# Design review: an antibody Fv against toxin YoeB

A histidine sits among the charged side chains of a helix in toxin YoeB from the Parcubacteria group. The site considered here takes in that helix, the protein's N-terminal segment and a stretch near its C-terminus.

Target sequence: MYTLSPTRRYVDAAKKFNEKTKEKLKAQHELLAENPFHPSLRTKPLKGKLRGIFSFRIGRDRRGLFAINTQDKIIELLRLDWRSRIYQ

Starting Fv: VH: QVQLVQSGAEVKKPGASVKVSCKASGYTSRNRYINWVRQAPGQGLEWMGLINTADGETNYAQKLQGRVTMTTDTSTSTAYMELRSLRSDDTAVYYCARDNKIGVMDYWGQGTLVTVSS VL: DIQMTQSPSSLSASVGDRVTITCKASQNIRNVLGWYQQKPGKAPKRLIYSAFFLLSGVPSRFSGSGSGTEFTLTISNLQPEDFATYYCQQNLKYPWTFGQGTKLEIK

Structure prediction before any mutation:
């Protein structure tokens, strides 16, 4: 099982979510800790400048970015944003 | 809603063993880890170890290695912590705690007082 | 083992006050820190995971901050139910370790 380690940027974005979206985010955090490739996350590896980073889904409109530190069993939570903006 | 119900208080002599039970009820089919934490009278919390209920893997605090055994019985949704070679400084309230899959302890048993005295 | 040191060991405050409790780790623990509240005779209750995130049902007057080796729990607008003992815990590296506790008392 993985431990979640958020960045300040991730936390600041999460604080702006309404309560419904925060509950969805908590559910996705539980799945990430159990298995970062759980089907309900819709995890995708990123390419180019973001190689080595993954995205996961929060509802229809939001995405999160994370990296996996397999040695320490840590998921680094990097960013949260609208899916239209998350890859910029 | 998950509830953890622990076995009753026990009084033991030095050198004996104690086995505390922790039965999960309610929403428990997906519990992954049961932690054991103890608290001596008037003192802080001390993590003792954990067990992965899916495969029985354990991690124990180094100072308790060799004296503690944690097990599960999935048919009864019950976890056990056995502490052997008891000393007077093992007098404490012993808690079981289940994490909620985000790597945190979220549900706690009511605690079990174990008193070790001559 | 990673040692967790809380300060202060105790403090007194009034309803409506803002208080801050500090936790220092002996090694870098990234953001892998939880905060717990415990009332006399009861099991601890988790308030915060990953240094920042409130668990469901925890009032927004609680907040966490910090990273690396220094962390804070802040309680704004103290309520009567907030008078308790508070613990930090790291869960980055086994064995998981708690701070020694901070007792928050009513003035």
């Amino acid at each position: 099982m993985y431990t979640l380690s958020p960045t300040r940027r991730y936390v600041d974005a999460a604080k702006k979510f309404n309560e419904k979206t925060k509950e969805k985010l908590k559910a996705q955090h539980e799945l990430l800790a159990e298995n970062p490739f759980h089907p309900s996350l819709r995890t995708k590896p990123l390419k180019g400048k973001l190689r080595g980073i993954f995205s996961f889904r929060i509802g229809r409109d939001r995405r999160g970015l994370f990296a996996i530190n397999t040695q320490d069993k840590i998921i680094e939570l990097l960013r949260l944003d609208w899916r239209s903006r998350i890859y910029q | 809603q998950v509830q953890l119900v622990q076995s009753g208080a026990e009084v033991k002599k030095p050198g004996a063993s104690v086995k505390v039970s922790c039965k999960a009820s309610g929403y428990t089919s997906r519990n992954r880890y049961i932690n054991w934490v103890r608290q001596a009278p008037g003192q802080g919390l001390e993590w003792m170890g954990l067990i992965n209920t899916a495969d029985g893997e354990t991690n124990y605090a180094q100072k308790l290695q060799g004296r503690v055994t944690m097990t599960t019985d999935t048919s009864t949704s019950t976890a056990y912590m056995e502490l052997r070679s008891l000393r007077s400084d093992d007098t404490a309230v012993y808690y079981c705690a289940r994490d909620n899959k985000i790597g945190v302890m979220d549900y706690w048993g009511q605690g079990t007082l174990v008193t070790v005295s001559s | 083992d990673i040692q967790m040191t809380q300060s202060p060991s105790s403090l007194s405050a009034s309803v409506g006050d803002r208080v801050t409790i500090t936790c220092k780790a002996s090694q870098n623990i990234r953001n892998v820190l939880g905060w717990y509240q415990q009332k006399p005779g009861k099991a601890p209750k988790r308030l915060i995971y990953s240094a920042f995130f409130l668990l469901s049902g925890v009032p927004s007057r609680f907040s966490g901050s910090g990273s690396g080796t220094e962390f804070t729990l802040t309680i704004s607008n103290l309520q009567p139910e907030d008078f308790a003992t508070y613990y930090c815990q790291q869960n980055l590296k086994y064995p998981w370790t708690f701070g020694q506790g901070t007792k928050l008392e009513i003035k």

Binder residues are marked HC (heavy chain) or LC (light chain) and numbered sequentially along each chain. Every structure and outcome here is computed, and none is measured. Each candidate is built on the incumbent, the best design so far, and compared with it.

## LC Lys52 and Met54

The likely effect of lysine in place of LC Phe52 and methionine in place of LC Leu54 is weaker predicted binding. Both lie in CDR-L2. Neither this candidate nor the starting design can be placed reliably on the target, so contacts offer no explanation.

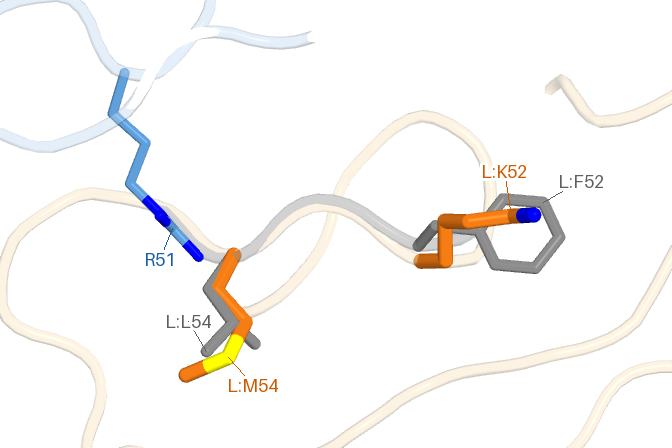
LC Lys52 and Met54 (orange) with target Arg51 (blue), the old side chains (gray) overlaid on the new pose. Dashes in these pictures mark polar contacts in a single prediction; the description keeps to bonds found in a majority of the models.

## HC Lys100 and Tyr102, LC Leu52 and Gln54

The candidate bearing lysine in place of HC Asn100, tyrosine in place of HC Ile102, leucine in place of LC Phe52 and glutamine in place of LC Leu54 is predicted to underperform the incumbent. With CDR-H3 and CDR-L2 changing together and the pose still uncertain, the cause is unclear.

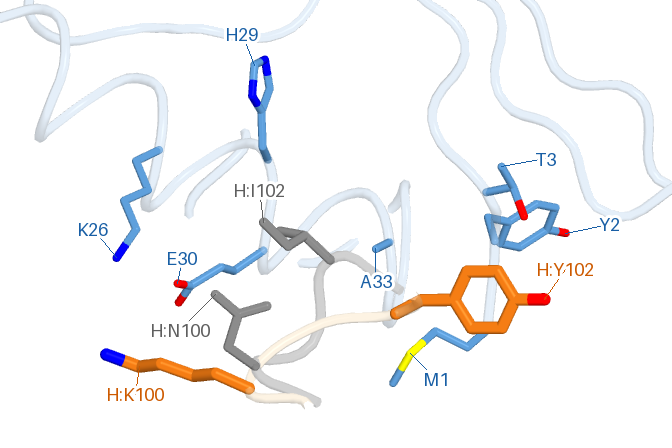
HC Tyr102 and Lys100 with target Met1, Tyr2, Thr3, His29 and Glu30.

## LC Met53

When introduced into CDR-L2, methionine in place of LC Phe53 impairs predicted binding. The aromatic ring may offer something a flexible chain cannot, but no dependable pose shows what. The starting design remains the incumbent.

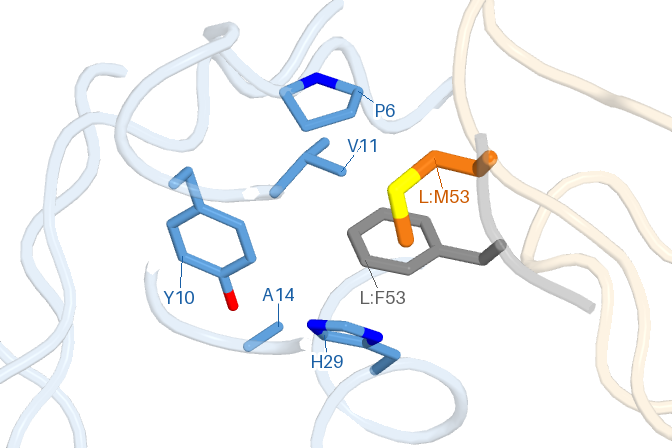
LC Met53 with target Pro6, Tyr10, Val11, Ala14 and His29.

## HC Tyr54 and Ala102

The takeaway for tyrosine in place of HC Ala54 and alanine in place of HC Ile102 is that predicted binding improves. The Fv now settles into a defined pose, with HC Ala102 of CDR-H3 against target Leu4. HC Tyr54, in CDR-H2, finds no consistent partner. The small alanine may let the loop approach more closely, though the two substitutions are not separated. Both carry forward.

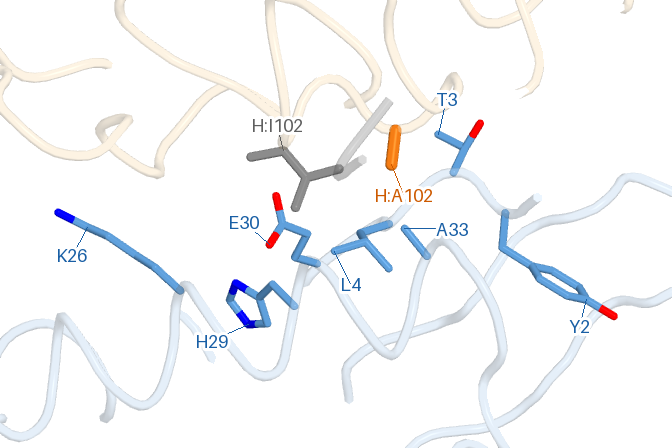
HC Ala102 with target Tyr2, Thr3, Leu4, His29 and Glu30.

## LC Trp49

For tryptophan in place of LC Tyr49, the computed verdict is strongly destabilizing for binding. In the incumbent, this framework tyrosine lies against target His29 and hydrogen bonds to it. Tryptophan is bulkier and lacks the hydroxyl, either of which could explain why the pose becomes uncertain.

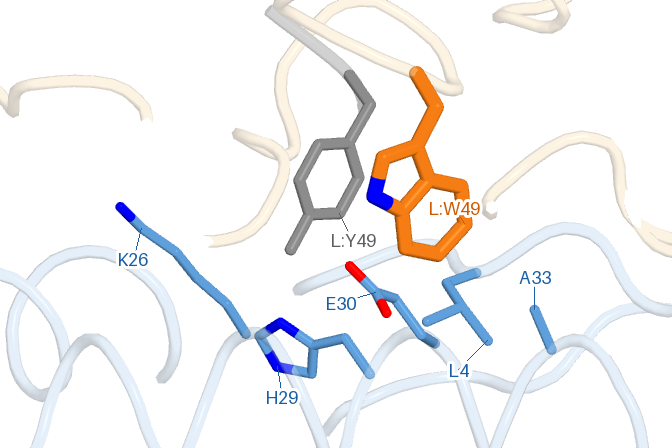
LC Trp49 with target Leu4, Lys26, His29, Glu30 and Ala33.

## HC Phe32, Glu100 and Ile105, LC Asp56

With phenylalanine in place of HC Arg32, glutamate in place of HC Asn100, isoleucine in place of HC Met105 and aspartate in place of LC Ser56, binding is expected to get much weaker. In the incumbent, HC Arg32 and Asn100 rest on target Met1, HC Met105 meets target Glu30, and LC Ser56 hydrogen bonds to target Glu23. The candidate has no reliable placement. Added negative charge near a glutamate-rich helix is one plausible cause.

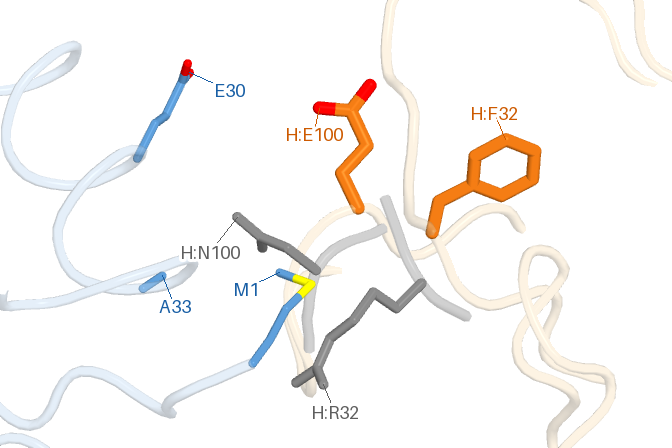
HC Glu100 and Phe32 with target Met1, Glu30 and Ala33.

## HC Gly100 and Arg101

The candidate bearing glycine in place of HC Asn100 and arginine in place of HC Lys101 falls short of the incumbent in predicted binding. Both original CDR-H3 residues lean on target Met1. The new pose is too uncertain to show what either replacement does.

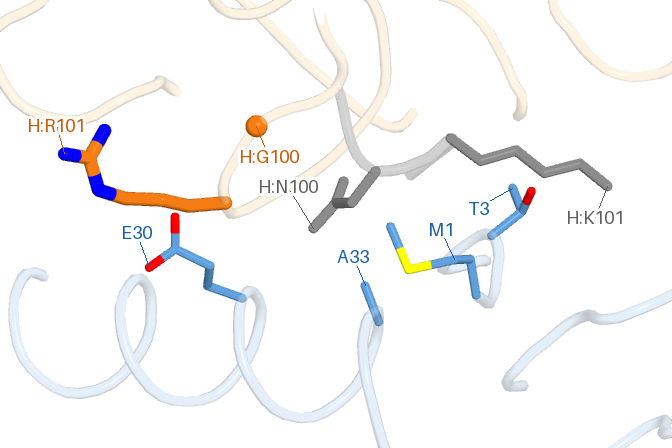
HC Arg101 and Gly100, overlaid on the earlier design's pose, with target Met1, Thr3, Glu30 and Ala33.

## HC Gly100 beside Lys101

Introduced alone, glycine in place of HC Asn100 severely impairs modelled binding. The side chain that meets target Met1 is gone, and the pose is again unsettled, perhaps because glycine also loosens the loop. The loss is larger than with HC Arg101 alongside, hinting that the arginine compensates in part.

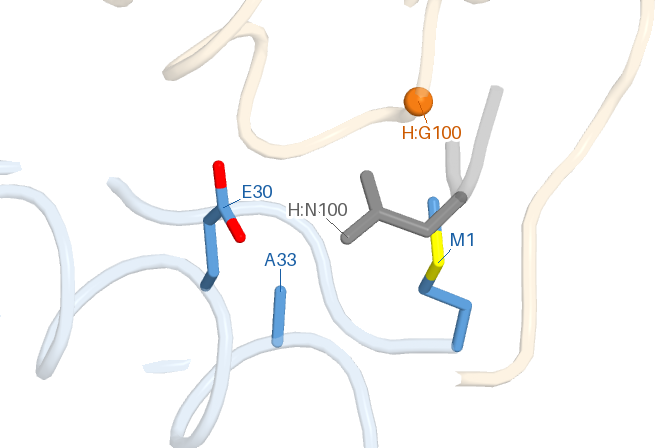
HC Gly100 with target Met1, Glu30 and Ala33.

## LC Trp49 and Leu52

The takeaway for tryptophan in place of LC Tyr49 and leucine in place of LC Phe52 is that predicted binding deteriorates sharply. The candidate gives up the tyrosine bonded to target His29 and the ring covering target Pro6 and Val11, and no clear pose emerges. Since the tryptophan is very costly alone, the leucine's share is unknown.

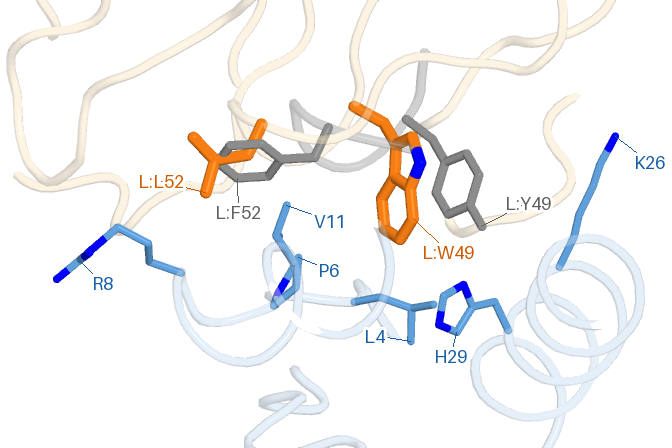
LC Trp49 and Leu52 with target Leu4, Pro6, Val11 and His29.

## HC Arg101 and Leu105

For arginine in place of HC Lys101 and leucine in place of HC Met105, the computed verdict is stabilizing for binding. Where the lysine meets only target Met1, the arginine extends along target Met1, Tyr2 and Thr3. HC Leu105 keeps the contact with target Glu30, while HC Arg32 comes off target Met1. Arginine's longer reach and flat guanidinium group plausibly suit the extended N-terminus, although the leucine may contribute. Both join the incumbent.

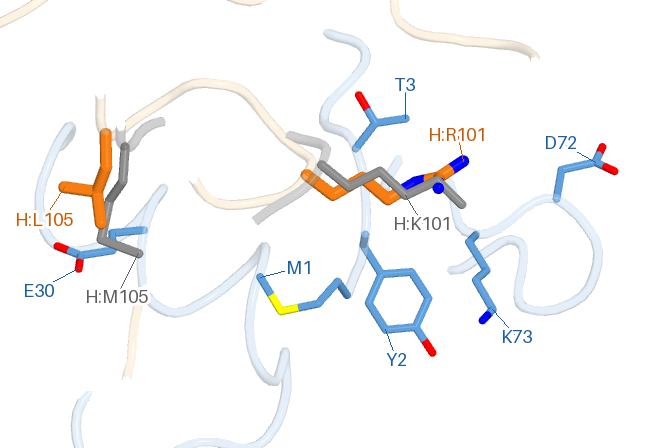
HC Arg101 and Leu105 with target Met1, Tyr2, Thr3 and Glu30.

## HC Gly100 beside Arg101

In this new background, the likely effect of glycine in place of HC Asn100 is weaker predicted binding. The asparagine now only grazes target Met1, Glu30 and Ala33, and glycine just brushes target Met1. Such faint contacts explain little, so loop flexibility may matter more. The asparagine stays.

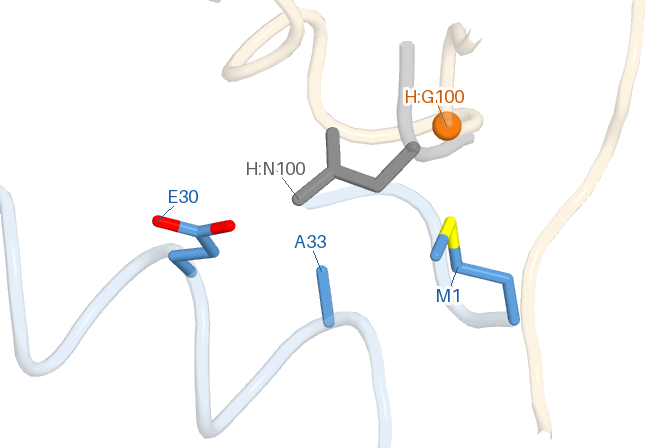
HC Gly100 shown with target Met1, Glu30 and Ala33.

## LC Val50 and Arg92

The candidate bearing valine in place of LC Ser50 and arginine in place of LC Leu92 is predicted to underperform the incumbent by a wide margin. The serine hydrogen bonds to the backbone of target Leu4 and touches target Pro6. Valine, with no hydroxyl, merely rests against that leucine. In CDR-L3, arginine gives up the hydrophobic contact of LC Leu92 with target Ile74.

The pose shifts. LC Asn31 takes over bonding to the target Leu4 backbone, and LC Tyr49 and Phe53 gain contacts, but HC Tyr33, Ala102 and Val104 leave target Met1, Leu4 and His29 respectively. Either substitution could be responsible.

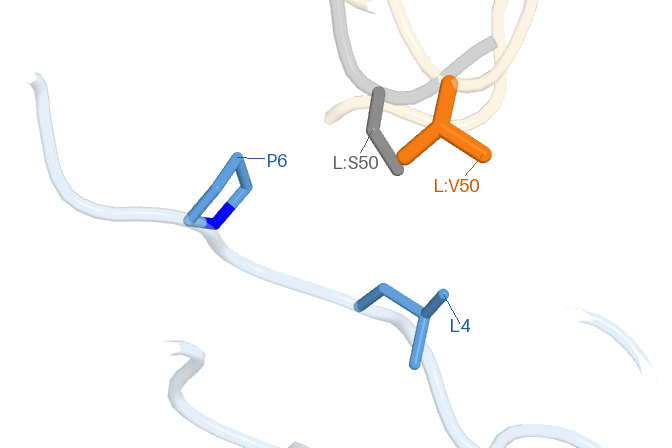
LC Val50 with target Leu4 and Pro6.

## HC Phe32 and LC Ala32

When introduced together, phenylalanine in place of HC Arg32 and alanine in place of LC Val32 greatly impair predicted binding. The arginine's salt bridge to target Glu34 and the valine's contact with target Thr3 disappear, and neither replacement finds a steady partner.

The Fv shifts, forming salt bridges from HC Arg101 to target Glu34 and from HC Asp106 to target Lys26, while HC Tyr33, Ala102 and Val104 again lose contacts. The new charge pairs apparently do not repay the lost fit.

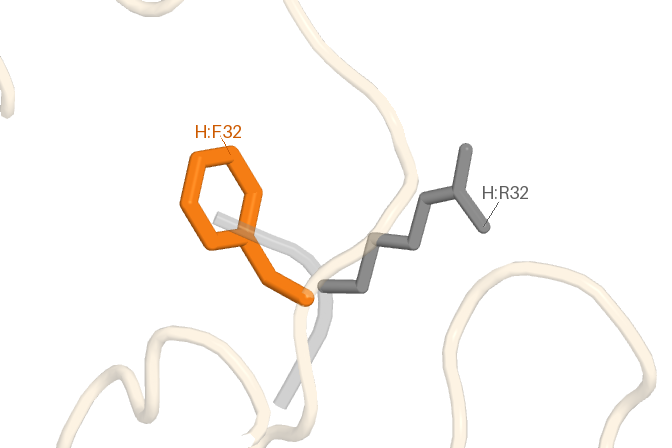
HC Phe32, with the old binder overlaid on the new pose and no target residue near enough to draw.

## HC Gly100 and Tyr105, LC Ala31 and Tyr92

The takeaway for glycine in place of HC Asn100, tyrosine in place of HC Leu105, alanine in place of LC Asn31 and tyrosine in place of LC Leu92 is that predicted binding improves. The tyrosines keep the leucines' partners, target Glu30 for HC Tyr105 and target Ile74 for LC Tyr92, perhaps covering them more broadly. In CDR-L1, the asparagine's hydrogen bond to the target Pro6 backbone gives way to one from the LC Ala31 backbone to target Ser5, and contact with the proline persists.

HC Gly100 only skims target Glu30. Given its cost alone, the other substitutions may be offsetting it, but none can be credited individually. All four carry forward.

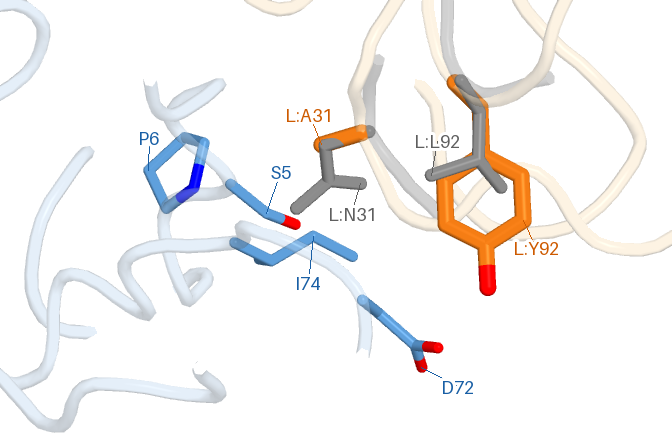
LC Ala31 and Tyr92 with target Ser5, Pro6, Asp72 and Ile74.

## HC Ser99

For serine in place of HC Asp99, the computed verdict is stabilizing for binding. Neither residue holds a contact with the target, and LC Ser50 slips off target Pro6, so contacts do not explain the gain. Removing a negative charge may ease the approach to the target's glutamates, or it may alter how CDR-H3 sits. This candidate becomes the incumbent.

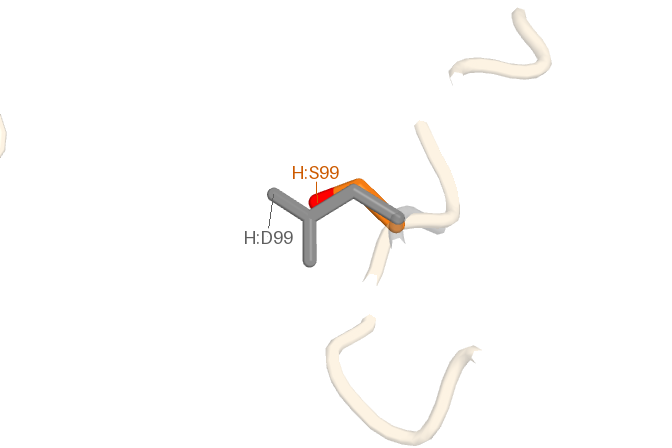
HC Ser99, with no target residue near enough to draw.

## HC His30 and LC Thr49

With histidine in place of HC Arg30 and threonine in place of LC Tyr49, binding is expected to get much weaker. The CDR-H1 arginine lies against target Glu34, whereas histidine scarcely reaches target Glu30. Threonine has a hydroxyl but seems too short to use it, losing both the hydrogen bond and the packing with target His29. New contacts from HC Ala102 to target His29 and from the HC Gly103 backbone to target Glu30 do not make up the difference.

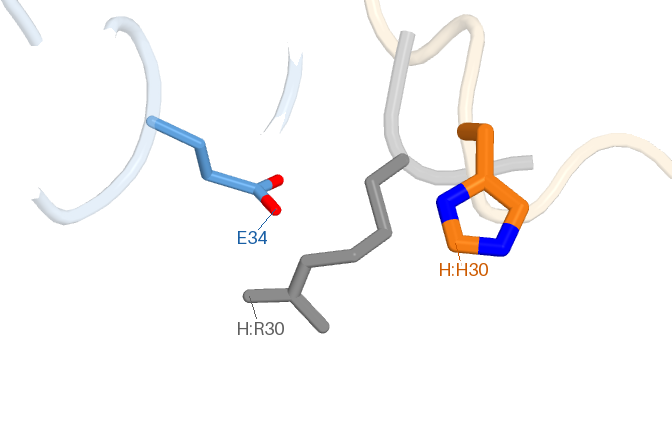
HC His30 with target Glu34.

## HC Trp32 and Leu105, LC Lys31 and Trp49

The candidate bearing tryptophan in place of HC Arg32, leucine in place of HC Tyr105, lysine in place of LC Ala31 and tryptophan in place of LC Tyr49 is predicted to fall far below the incumbent. The replaced residues supply the salt bridge to target Glu34, hydrogen bonds to target Ser5 and His29, and packing against target Met1, Pro6 and Glu30. No trustworthy pose remains. LC Trp49 could suffice for the loss, so little follows about the others.

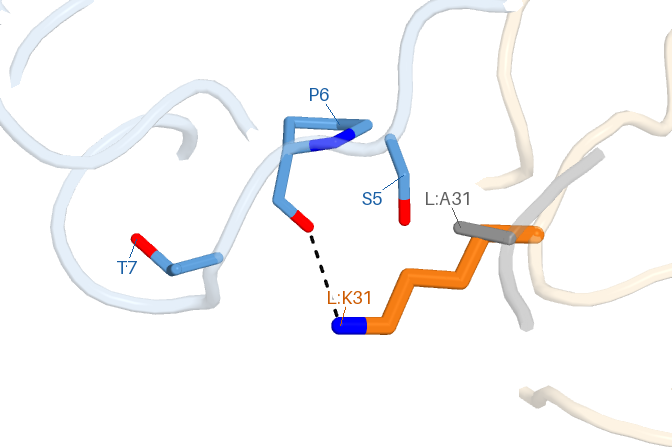
LC Lys31 with target Ser5, Pro6 and Thr7.

## The resulting design

The best design overall is the candidate that introduces HC Ser99. It also carries HC Tyr54, Gly100, Arg101, Ala102 and Tyr105, with LC Ala31 and Tyr92. Its predicted binding is far better than that of the starting Fv, and its interface is modelled with confidence.

Final Fv: VH: QVQLVQSGAEVKKPGASVKVSCKASGYTSRNRYINWVRQAPGQGLEWMGLINTYDGETNYAQKLQGRVTMTTDTSTSTAYMELRSLRSDDTAVYYCARSGRAGVYDYWGQGTLVTVSS VL: DIQMTQSPSSLSASVGDRVTITCKASQNIRAVLGWYQQKPGKAPKRLIYSAFFLLSGVPSRFSGSGSGTEFTLTISNLQPEDFATYYCQQNYKYPWTFGQGTKLEIK

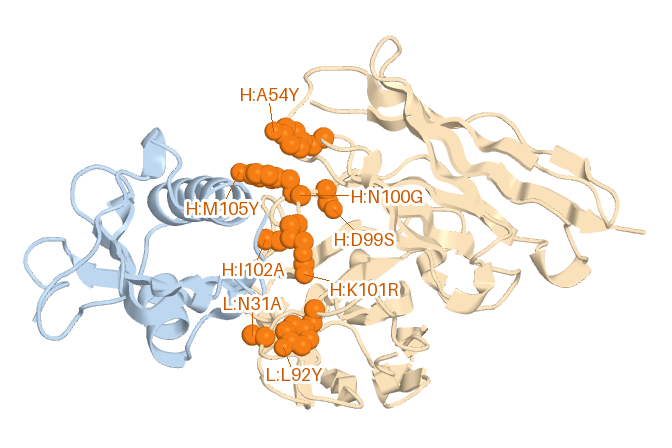
The whole final complex, with the target pale blue, the binder pale orange and side chains that differ from the start as orange spheres.

## What this target wants from a binder

At target His29, the predictions favor tyrosine at LC position 49, which supplies both a ring and a hydrogen bond. LC Phe53 and HC Val104 add nonpolar surface around the same histidine, and the phenylalanine is preferred to methionine.

Along the target's N-terminal segment, they favor small residues where the approach is close: HC Ala102 at target Leu4, LC Ser50 bonded to that residue's backbone, and LC Ala31 and Val32 nearby. The long HC Arg101 spans target Met1 to Thr3. Aromatic rings cover other patches, with LC Phe52 on target Pro6 and Val11, LC Tyr92 on target Ile74 and HC Tyr105 on target Glu30. Most of these preferences rest on grouped substitutions and remain tentative.

For the target's acidic residues, the favored design sets HC Arg30 and Arg32 at target Glu34 and LC Arg30 at target Glu76, and has a neutral serine at HC position 99. The predictions argue against tryptophan at LC position 49 and against glycine as a lone change at HC position 100. Less directly, they discourage shortening LC Tyr49, removing the HC Arg32 charge or the LC Ser50 hydroxyl, and adding acidic side chains opposite the glutamate-rich helix.